# Substitutions in a minibinder against MobA

The target is MobA from Haematobacter, possibly a single domain of it: MRVGLLLAGGLSRRFGTQDKLLADWTGHPLISWAASALAAVPLEARIAVAAPELSPLLPGYDMLRPPRPAEQSASLRLGVRRAREMGADRLLIVLADMPRIDTATMAAVLSGRGASCVTDGVRRMPPAAFDADSFEALLALEGDRGAGHMLQTITGDGLIQVAPQMLHDIDRPADLTGETSGSE

The starting binder has 72 residues: MNIKLLKALVSVFALYVKNSAEMIRSLADKIEQSDDPKEKDELFEALEAQIELTIKNSEHFLEQARKFREEQ

A model of the two together, with the target as the first chain:
């Protein structure tokens, strides 16, 4: 059983989570890009860690309330725990603030074996996928740094090469207006 | 009914339909290009699963759209 996890629990307080994810990015609300792309990946189930007010935009997602304080590792642990309860053997993790990641890239990360993620040759980022034998390690993560260190151990076929622009995230209001100038 | 949220739901659905159509087209192309009957059969199963997913997700979006209308 392959499960998708959308992390939408607000990594930046500069916006407020709902305001950020509902802000326009390239003609659509920011959340719509990752949510629609993940919904098209051939997964058996989808989990979202997101404010309950966003649930009407995520039909078909199993909704989890973000923990308090809303650290990314806490949201990740909550999603991993739910996926384990569902009987997941592979988990695809996607960030709602990375709107340039498309369905094909998510599917490529999912199709790998073992730990997988995307890279531009410099950074390693979600989307990331892990088999169930990694769930205990994911559940042991603390703070905002733990997931990053697990990505650094990924080698070889687990690394899906993408263009650097695909790894851009939306974290500040200025990022909404800069996304069309990928050349900077 | 919250019109801003309804527009957001429509945006998610429109992008979803585009993304799902691209996946279906990709599978059809792979079936056309394959010379292996076993691989073709597996790709046909994947195509069927993708279409079934599209139907199921479209039903979820429709159910949510109806809830917004009922809140008027």
């Amino acid at each position: 059983m392959r499960v998708g996890l959308l992390l939408a629990g607000g990594l930046s307080r500069r916006f407020g989570t709902q305001d950020k994810l509902l802000a326009d990015w390239t003609g659509h609300p920011l959340i719509s890009w990752a949510a629609s792309a993940l919904a098209a990946v051939p997964l058996e189930a989808r989990i979202a860690v997101a404010a309950p007010e966003l649930s009407p935009l995520l039909p078909g997602y199993d909704m989890l309330r973000p923990p308090r304080p809303a650290e990314q590792s806490a949201s990740l642990r909550l999603g991993v725990r739910r996926a384990r309860e569902m009987g997941a053997d592979r988990l695809l993790i996607v960030l709602a603030d990375m709107p340039r990641i498309d369905t094909a890239t998510m599917a490529a990360v999912l199709s790998g074996r073992g730990a997988s993620c995307v890279t531009d040759g410099v950074r390693r980022m979600p989307p990331a996928a892990f088999d169930a034998d990694s769930f205990e390690a994911l559940l042991a993560l603390e703070g905002d740094r733990g997931a990053g260190h697990m990505l650094q151990t990924i080698t070889g076929d687990g690394l899906i090469q993408v263009a650097p622009q695909m790894l851009h995230d939306i974290d500040r209001p200025a990022d909404l207006t800069g996304e069309t100038s990928g050349s900077e | 009914m919250n019109i801003k949220l309804l527009k957001a739901l429509v945006s998610v659905f429109a992008l979803y339909v585009k993304n799902s159509a691209e996946m279906i087209r990709s599978l059809a192309d792979k079936i056309e290009q394959s010379d292996d009957p076993k691989e073709k059969d597996e790709l046909f199963e994947a195509l069927e699963a993708q279409i079934e997913l599209t139907i199921k997700n479209s039903e979820h979006f429709l159910e949510q759209a109806r809830k917004f209308r009922e809140e008027q």

The site is largely nonpolar. Binder helix 1 lies along target His28, Ser32, Trp33, Ser36, Ala39 and Ala40, while helix 2 runs from target Ala40 to Pro56, Pro59 and Gly60. All structures and binding outcomes here are computed, not measured. Each candidate is compared with the parent sequence, the best design up to that point, and every substitution is in the binder.

## Candidate 1

The Leu9Tyr, Leu15Glu and Tyr16His mutant looks like a large step backward in predicted binding. In the parent, Leu9 touches target Pro59, Leu15 covers target His28, Ser32 and Trp33, and Tyr16 covers target Ser36, Ala39 and Ala40. The mutant cannot be placed reliably, perhaps because polar groups suit these surfaces poorly.

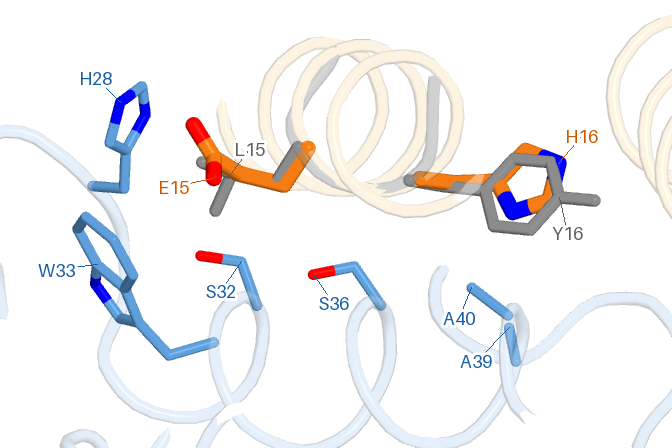
Leu15Glu and Tyr16His near target His28, Trp33, Ser36 and Ala40, with old side chains gray, new ones orange and target residues blue. Each close-up shows one of several predicted models, with close polar atoms joined by dashes; only those that persist from model to model count as bonds in the text.

## Candidate 2

Binding is evaluated for Leu9Met with Tyr16Asp, which greatly hurt it in the prediction. Again no dependable binding arrangement emerges. Aspartate puts a charge where a ring covered target Ala39 and Ala40, a plausible cost, though it is not tested alone.

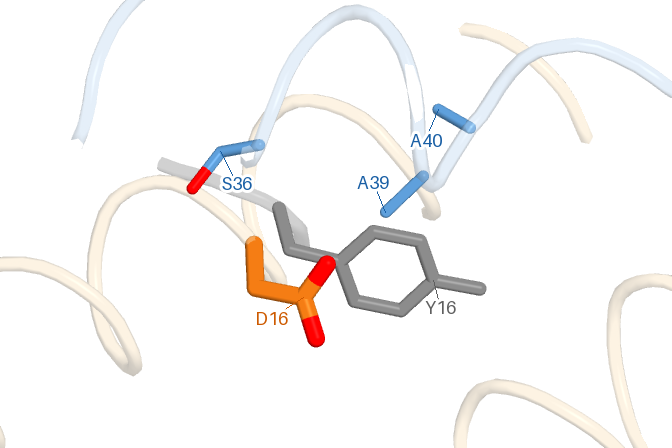
Tyr16Asp beside target Ser36, Ala39 and Ala40.

## Candidate 3

Given Leu9Met and Leu53Phe, predicted binding drops steeply. Phe53 reaches target Pro42 and Leu43, but Met9 gives up target Pro59, and binder Gln64 and Phe68 leave target Pro56. The bulkier ring may be displacing helix 2.

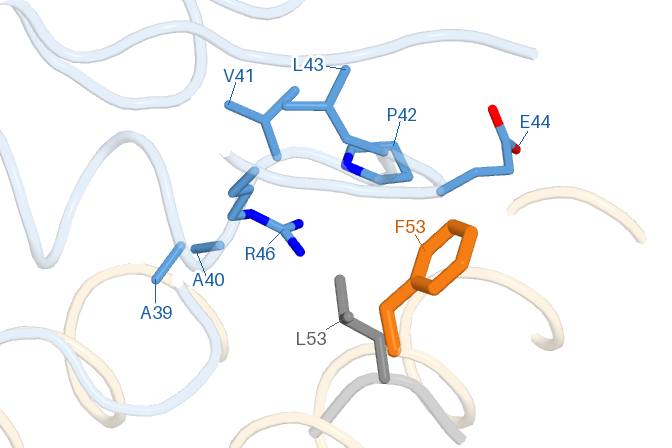
Leu53Phe near target Pro42, Leu43 and Arg46.

## Candidate 4

If Leu5Ile and Met23Ala are introduced, binding is expected to weaken. Ile5 gains a contact with target Pro56, but Ala23 is too short to reach target Thr103 as methionine does. That lost reach is the likelier cause.

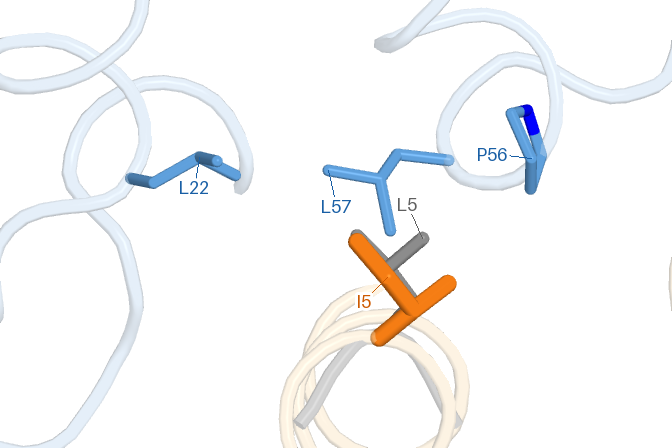
Leu5Ile near target Leu22, Pro56 and Leu57.

## Candidate 5

Predicted binding under Lys4Arg is preserved. Both side chains are positively charged, and neither keeps a lasting hold on the target. The starting design remains the parent.

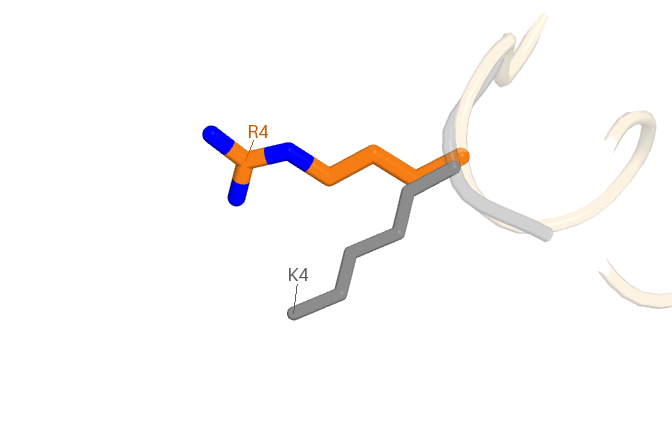
Lys4Arg, with no target residue near enough to draw.

## Candidate 6

The Ala14Glu and Tyr16Phe mutant looks like an improvement in predicted binding. Phe16 keeps tyrosine's contacts with target Ser36, Ala39 and Ala40, suggesting that the hydroxyl is dispensable. Glu14 just grazes target His28, while binder Val12 gains target Leu57 and binder Leu53 gains target Ala40. Neither substitution can be credited alone, and both enter the parent sequence.

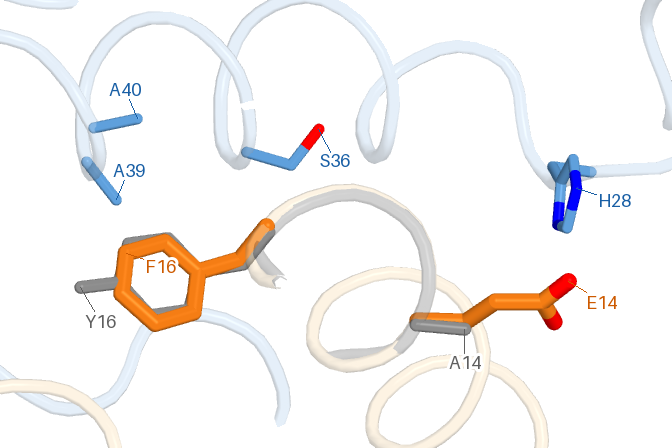
Tyr16Phe and Ala14Glu near target His28, Ser36, Ala39 and Ala40.

## Candidate 7

Binding is evaluated for Ser11Ala, Leu15Glu and Gln64Asn, which together hurt it in the model. Ala11 loses serine's hydrogen bond to target His28. Glu15 supplies one instead but leaves target Ser32, and Asn64 bonds to the backbone of target Pro56. These new bonds apparently do not repay the losses.

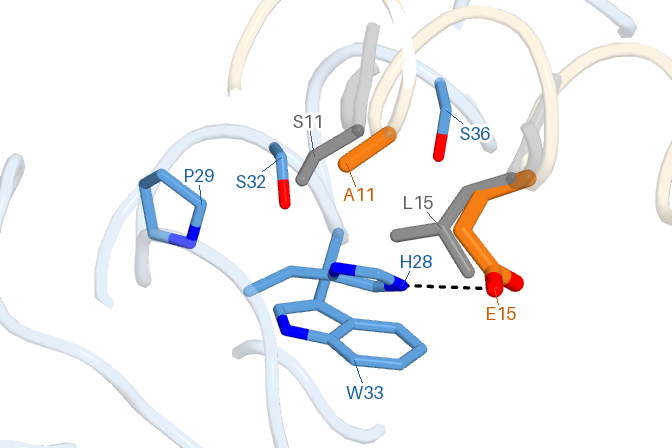
Leu15Glu and Ser11Ala near target His28, Ser32 and Trp33.

## Candidate 8

Given Ile24Leu and Gln33Lys, computed binding stays level. Both helix 1 positions lie off the interface before and after, which probably explains the indifference. The parent is kept.

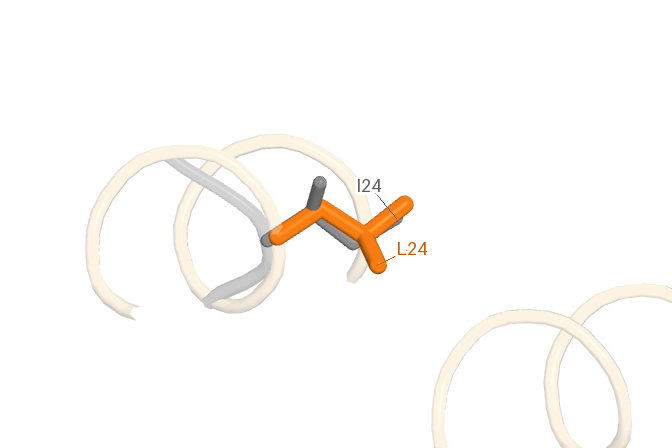
Ile24Leu, with no target residue within drawing range.

## Candidate 9

If Leu9Met, Asn57Leu and Phe68Tyr are introduced, binding is predicted to weaken. Met9 shifts from target Pro59 to Pro56 and Leu57. Binder Leu57 touches target Ala39 but cannot bond to its backbone as asparagine does, and Tyr68 loses the contact with target Pro56. Any of these changes could contribute.

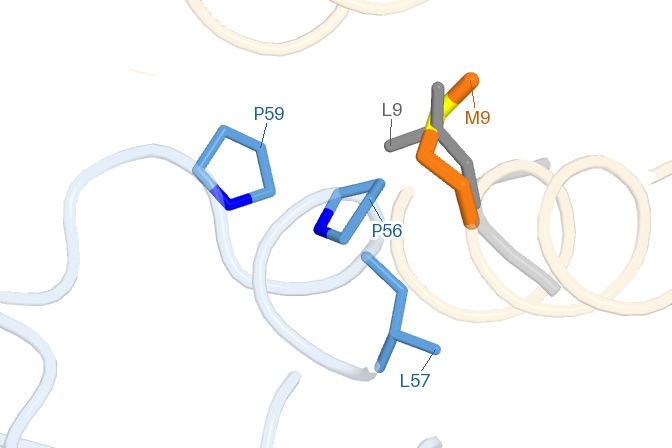
Leu9Met near target Pro56, Leu57 and Pro59.

## Candidate 10

Modelled binding under Glu14Thr and Gln64Ile is impaired. Thr14 loses the faint contact with target His28. Ile64 only skims target Pro56, against which glutamine rests, and binder Phe68 also leaves that proline. A shorter side chain may fit this spot less well.

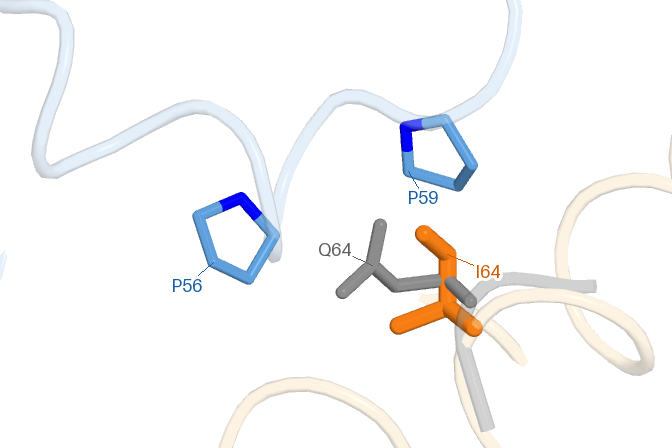
Gln64Ile beside target Pro56 and Pro59.

## Candidate 11

The Leu5Phe and Leu53Ile mutant looks about even with the parent in predicted binding. Position 5 moves from target Pro56 to Leu57, and position 53 from target Ala40 to Pro42 and Arg46. Contacts seem to be traded without net gain, and neither substitution is kept.

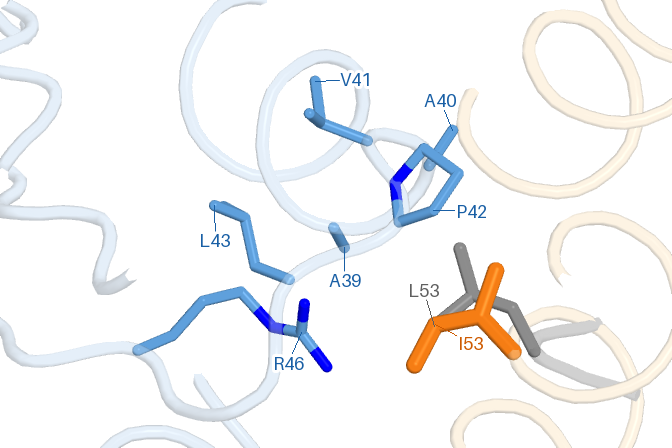
Leu53Ile near target Ala40, Pro42 and Arg46.

## Candidate 12

Binding is evaluated for Gln50Pro, which severely hurts it in the prediction. Glutamine hydrogen-bonds to the backbone of target Ala40, whereas proline makes no lasting contact. Proline also lacks a backbone NH, so it may distort helix 2 as well.

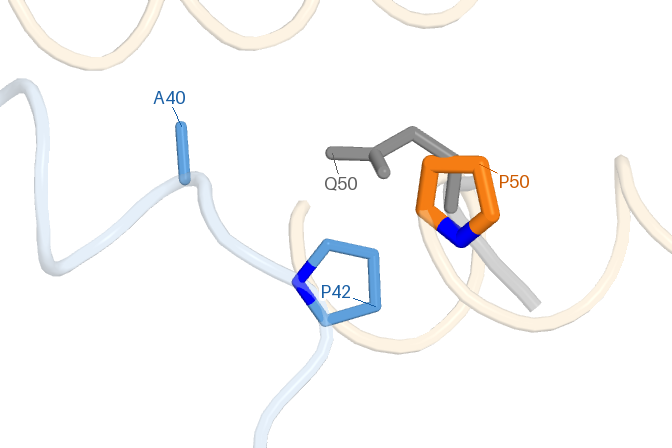
Gln50Pro beside target Ala40 and Pro42.

## Candidate 13

Given Leu9Pro and Leu53Phe, predicted binding falls sharply. Phe53 spreads over target Ala39 through Pro42, but Pro9 loses target Pro59. Binder Phe16 loses its contact with target Ser36, and binder Asn19 its bond to that serine's backbone. A kink in helix 1, crowding by the ring, or both may be responsible.

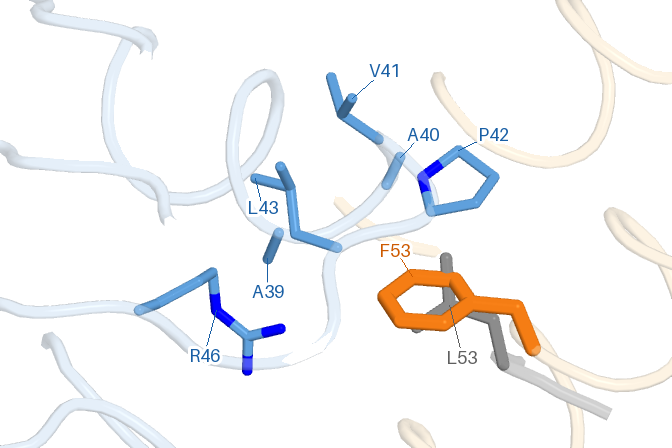
Leu53Phe near target Ala39, Ala40, Val41 and Pro42.

## Candidate 14

If Phe61Asp is introduced, binding is expected to weaken greatly. Phenylalanine lies against target Pro59, which aspartate hardly reaches. Aromatic faces pair well with proline rings, and a small charged group is probably a poor replacement.

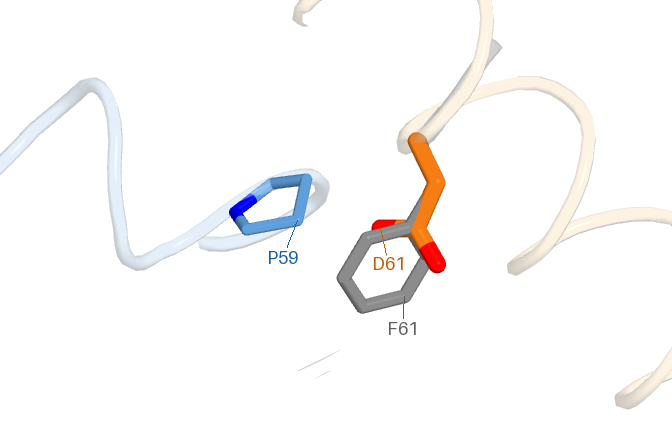
Phe61Asp beside target Pro59.

## Candidate 15

Predicted binding under Leu9Phe is improved. Leucine rests on target Pro59, while the ring only brushes target Pro56, Leu57 and Pro59. Target Leu57 gains binder Leu5 but loses binder Val12. These contacts do not clearly explain the gain, but the substitution acts alone and joins the parent sequence.

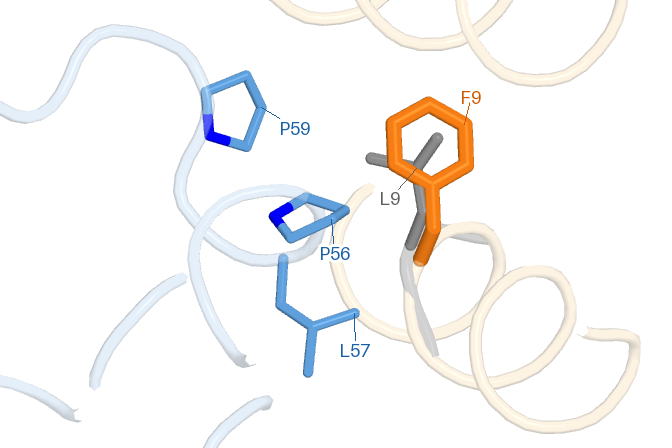
Leu9Phe near target Pro56, Leu57 and Pro59.

## Candidate 16

The Lys4Arg and Leu5Ile mutant looks essentially unchanged in predicted binding. Unlike the lysine, Arg4 forms a salt bridge with target Asp19 and touches target Leu22. Ile5 exchanges target Leu57 for Pro56. Salt bridges at an exposed edge often add little, which may apply here. The parent is retained.

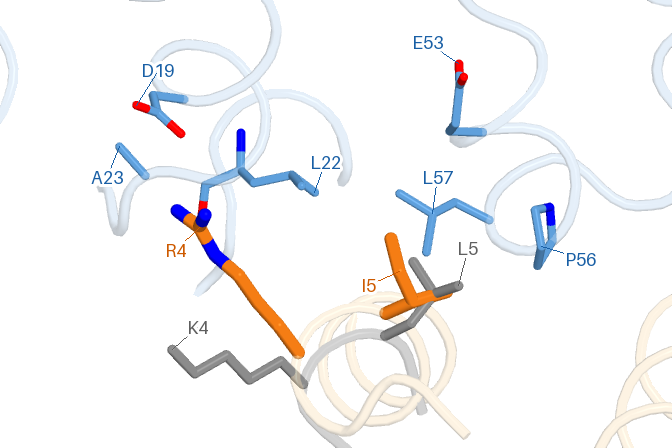
Leu5Ile and Lys4Arg near target Asp19, Leu22, Pro56 and Leu57.

## Candidate 17

Binding is evaluated for Leu6Phe, Leu53Asn and Asn57Gln, which together help it in the prediction. Position 6 stays off the interface. Where leucine touched target Ala40, Asn53 rests against target Pro42 and hydrogen-bonds to target Arg46 and the backbone of Ala39. Gln57 gives up asparagine's bond to that backbone but keeps the one to target Arg46 and now lies along its side chain. This polar network plausibly explains the gain, although no substitution is isolated. All three are kept.

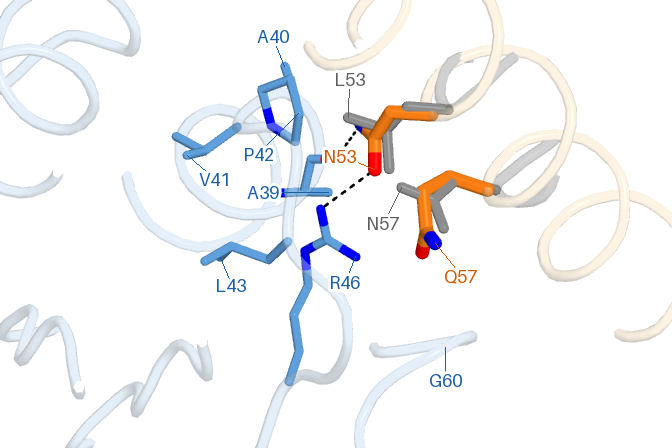
Leu53Asn and Asn57Gln near target Ala39, Pro42 and Arg46.

## The resulting binder

Candidate 17 is the best overall, with a confidently modelled interface and far better predicted binding than the start. It carries Leu6Phe, Leu9Phe, Ala14Glu, Tyr16Phe, Leu53Asn and Asn57Gln.

Its sequence is: MNIKLFKAFVSVFELFVKNSAEMIRSLADKIEQSDDPKEKDELFEALEAQIENTIKQSEHFLEQARKFREEQ

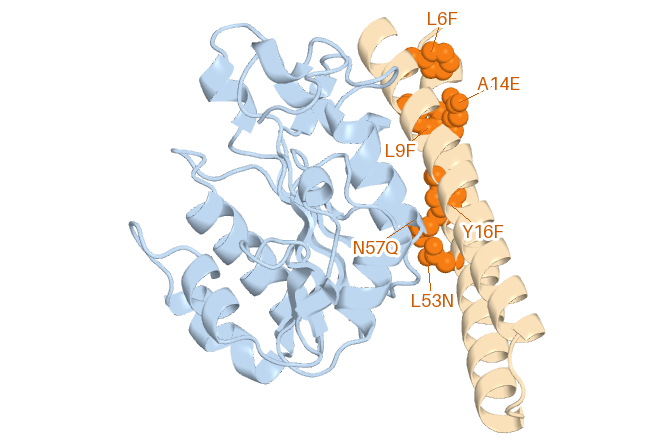
The whole final complex, with the target pale blue, the binder pale orange and side chains that differ from the start as orange spheres.

## What this target wants

The predictions favor nonpolar coverage from binder helix 1: Phe9 by target Leu57, Val12 and Leu15 around target Ser32, Phe16 over target Ala39 and Ala40, and a long Met23 reaching target Thr103. Binder Ser11 and Asn19 add hydrogen bonds to target His28 and Ser36.

On helix 2, they favor amide side chains at 50, 53 and 57, which bond to the backbone of target Ala39 and Ala40 and to target Arg46. Binder Phe61, Gln64 and Phe68 cover target Pro59 and Pro56. Binder positions 4, 5, 24 and 33 appear tolerant of the changes tried.

The clearest things to avoid are proline at 50 and aspartate at 61, each predicted to be very costly alone. Proline or methionine at 9, glutamate at 15, histidine or aspartate at 16, phenylalanine at 53 and shorter side chains at 23 or 64 are also disfavored, though only on the evidence of combined substitutions.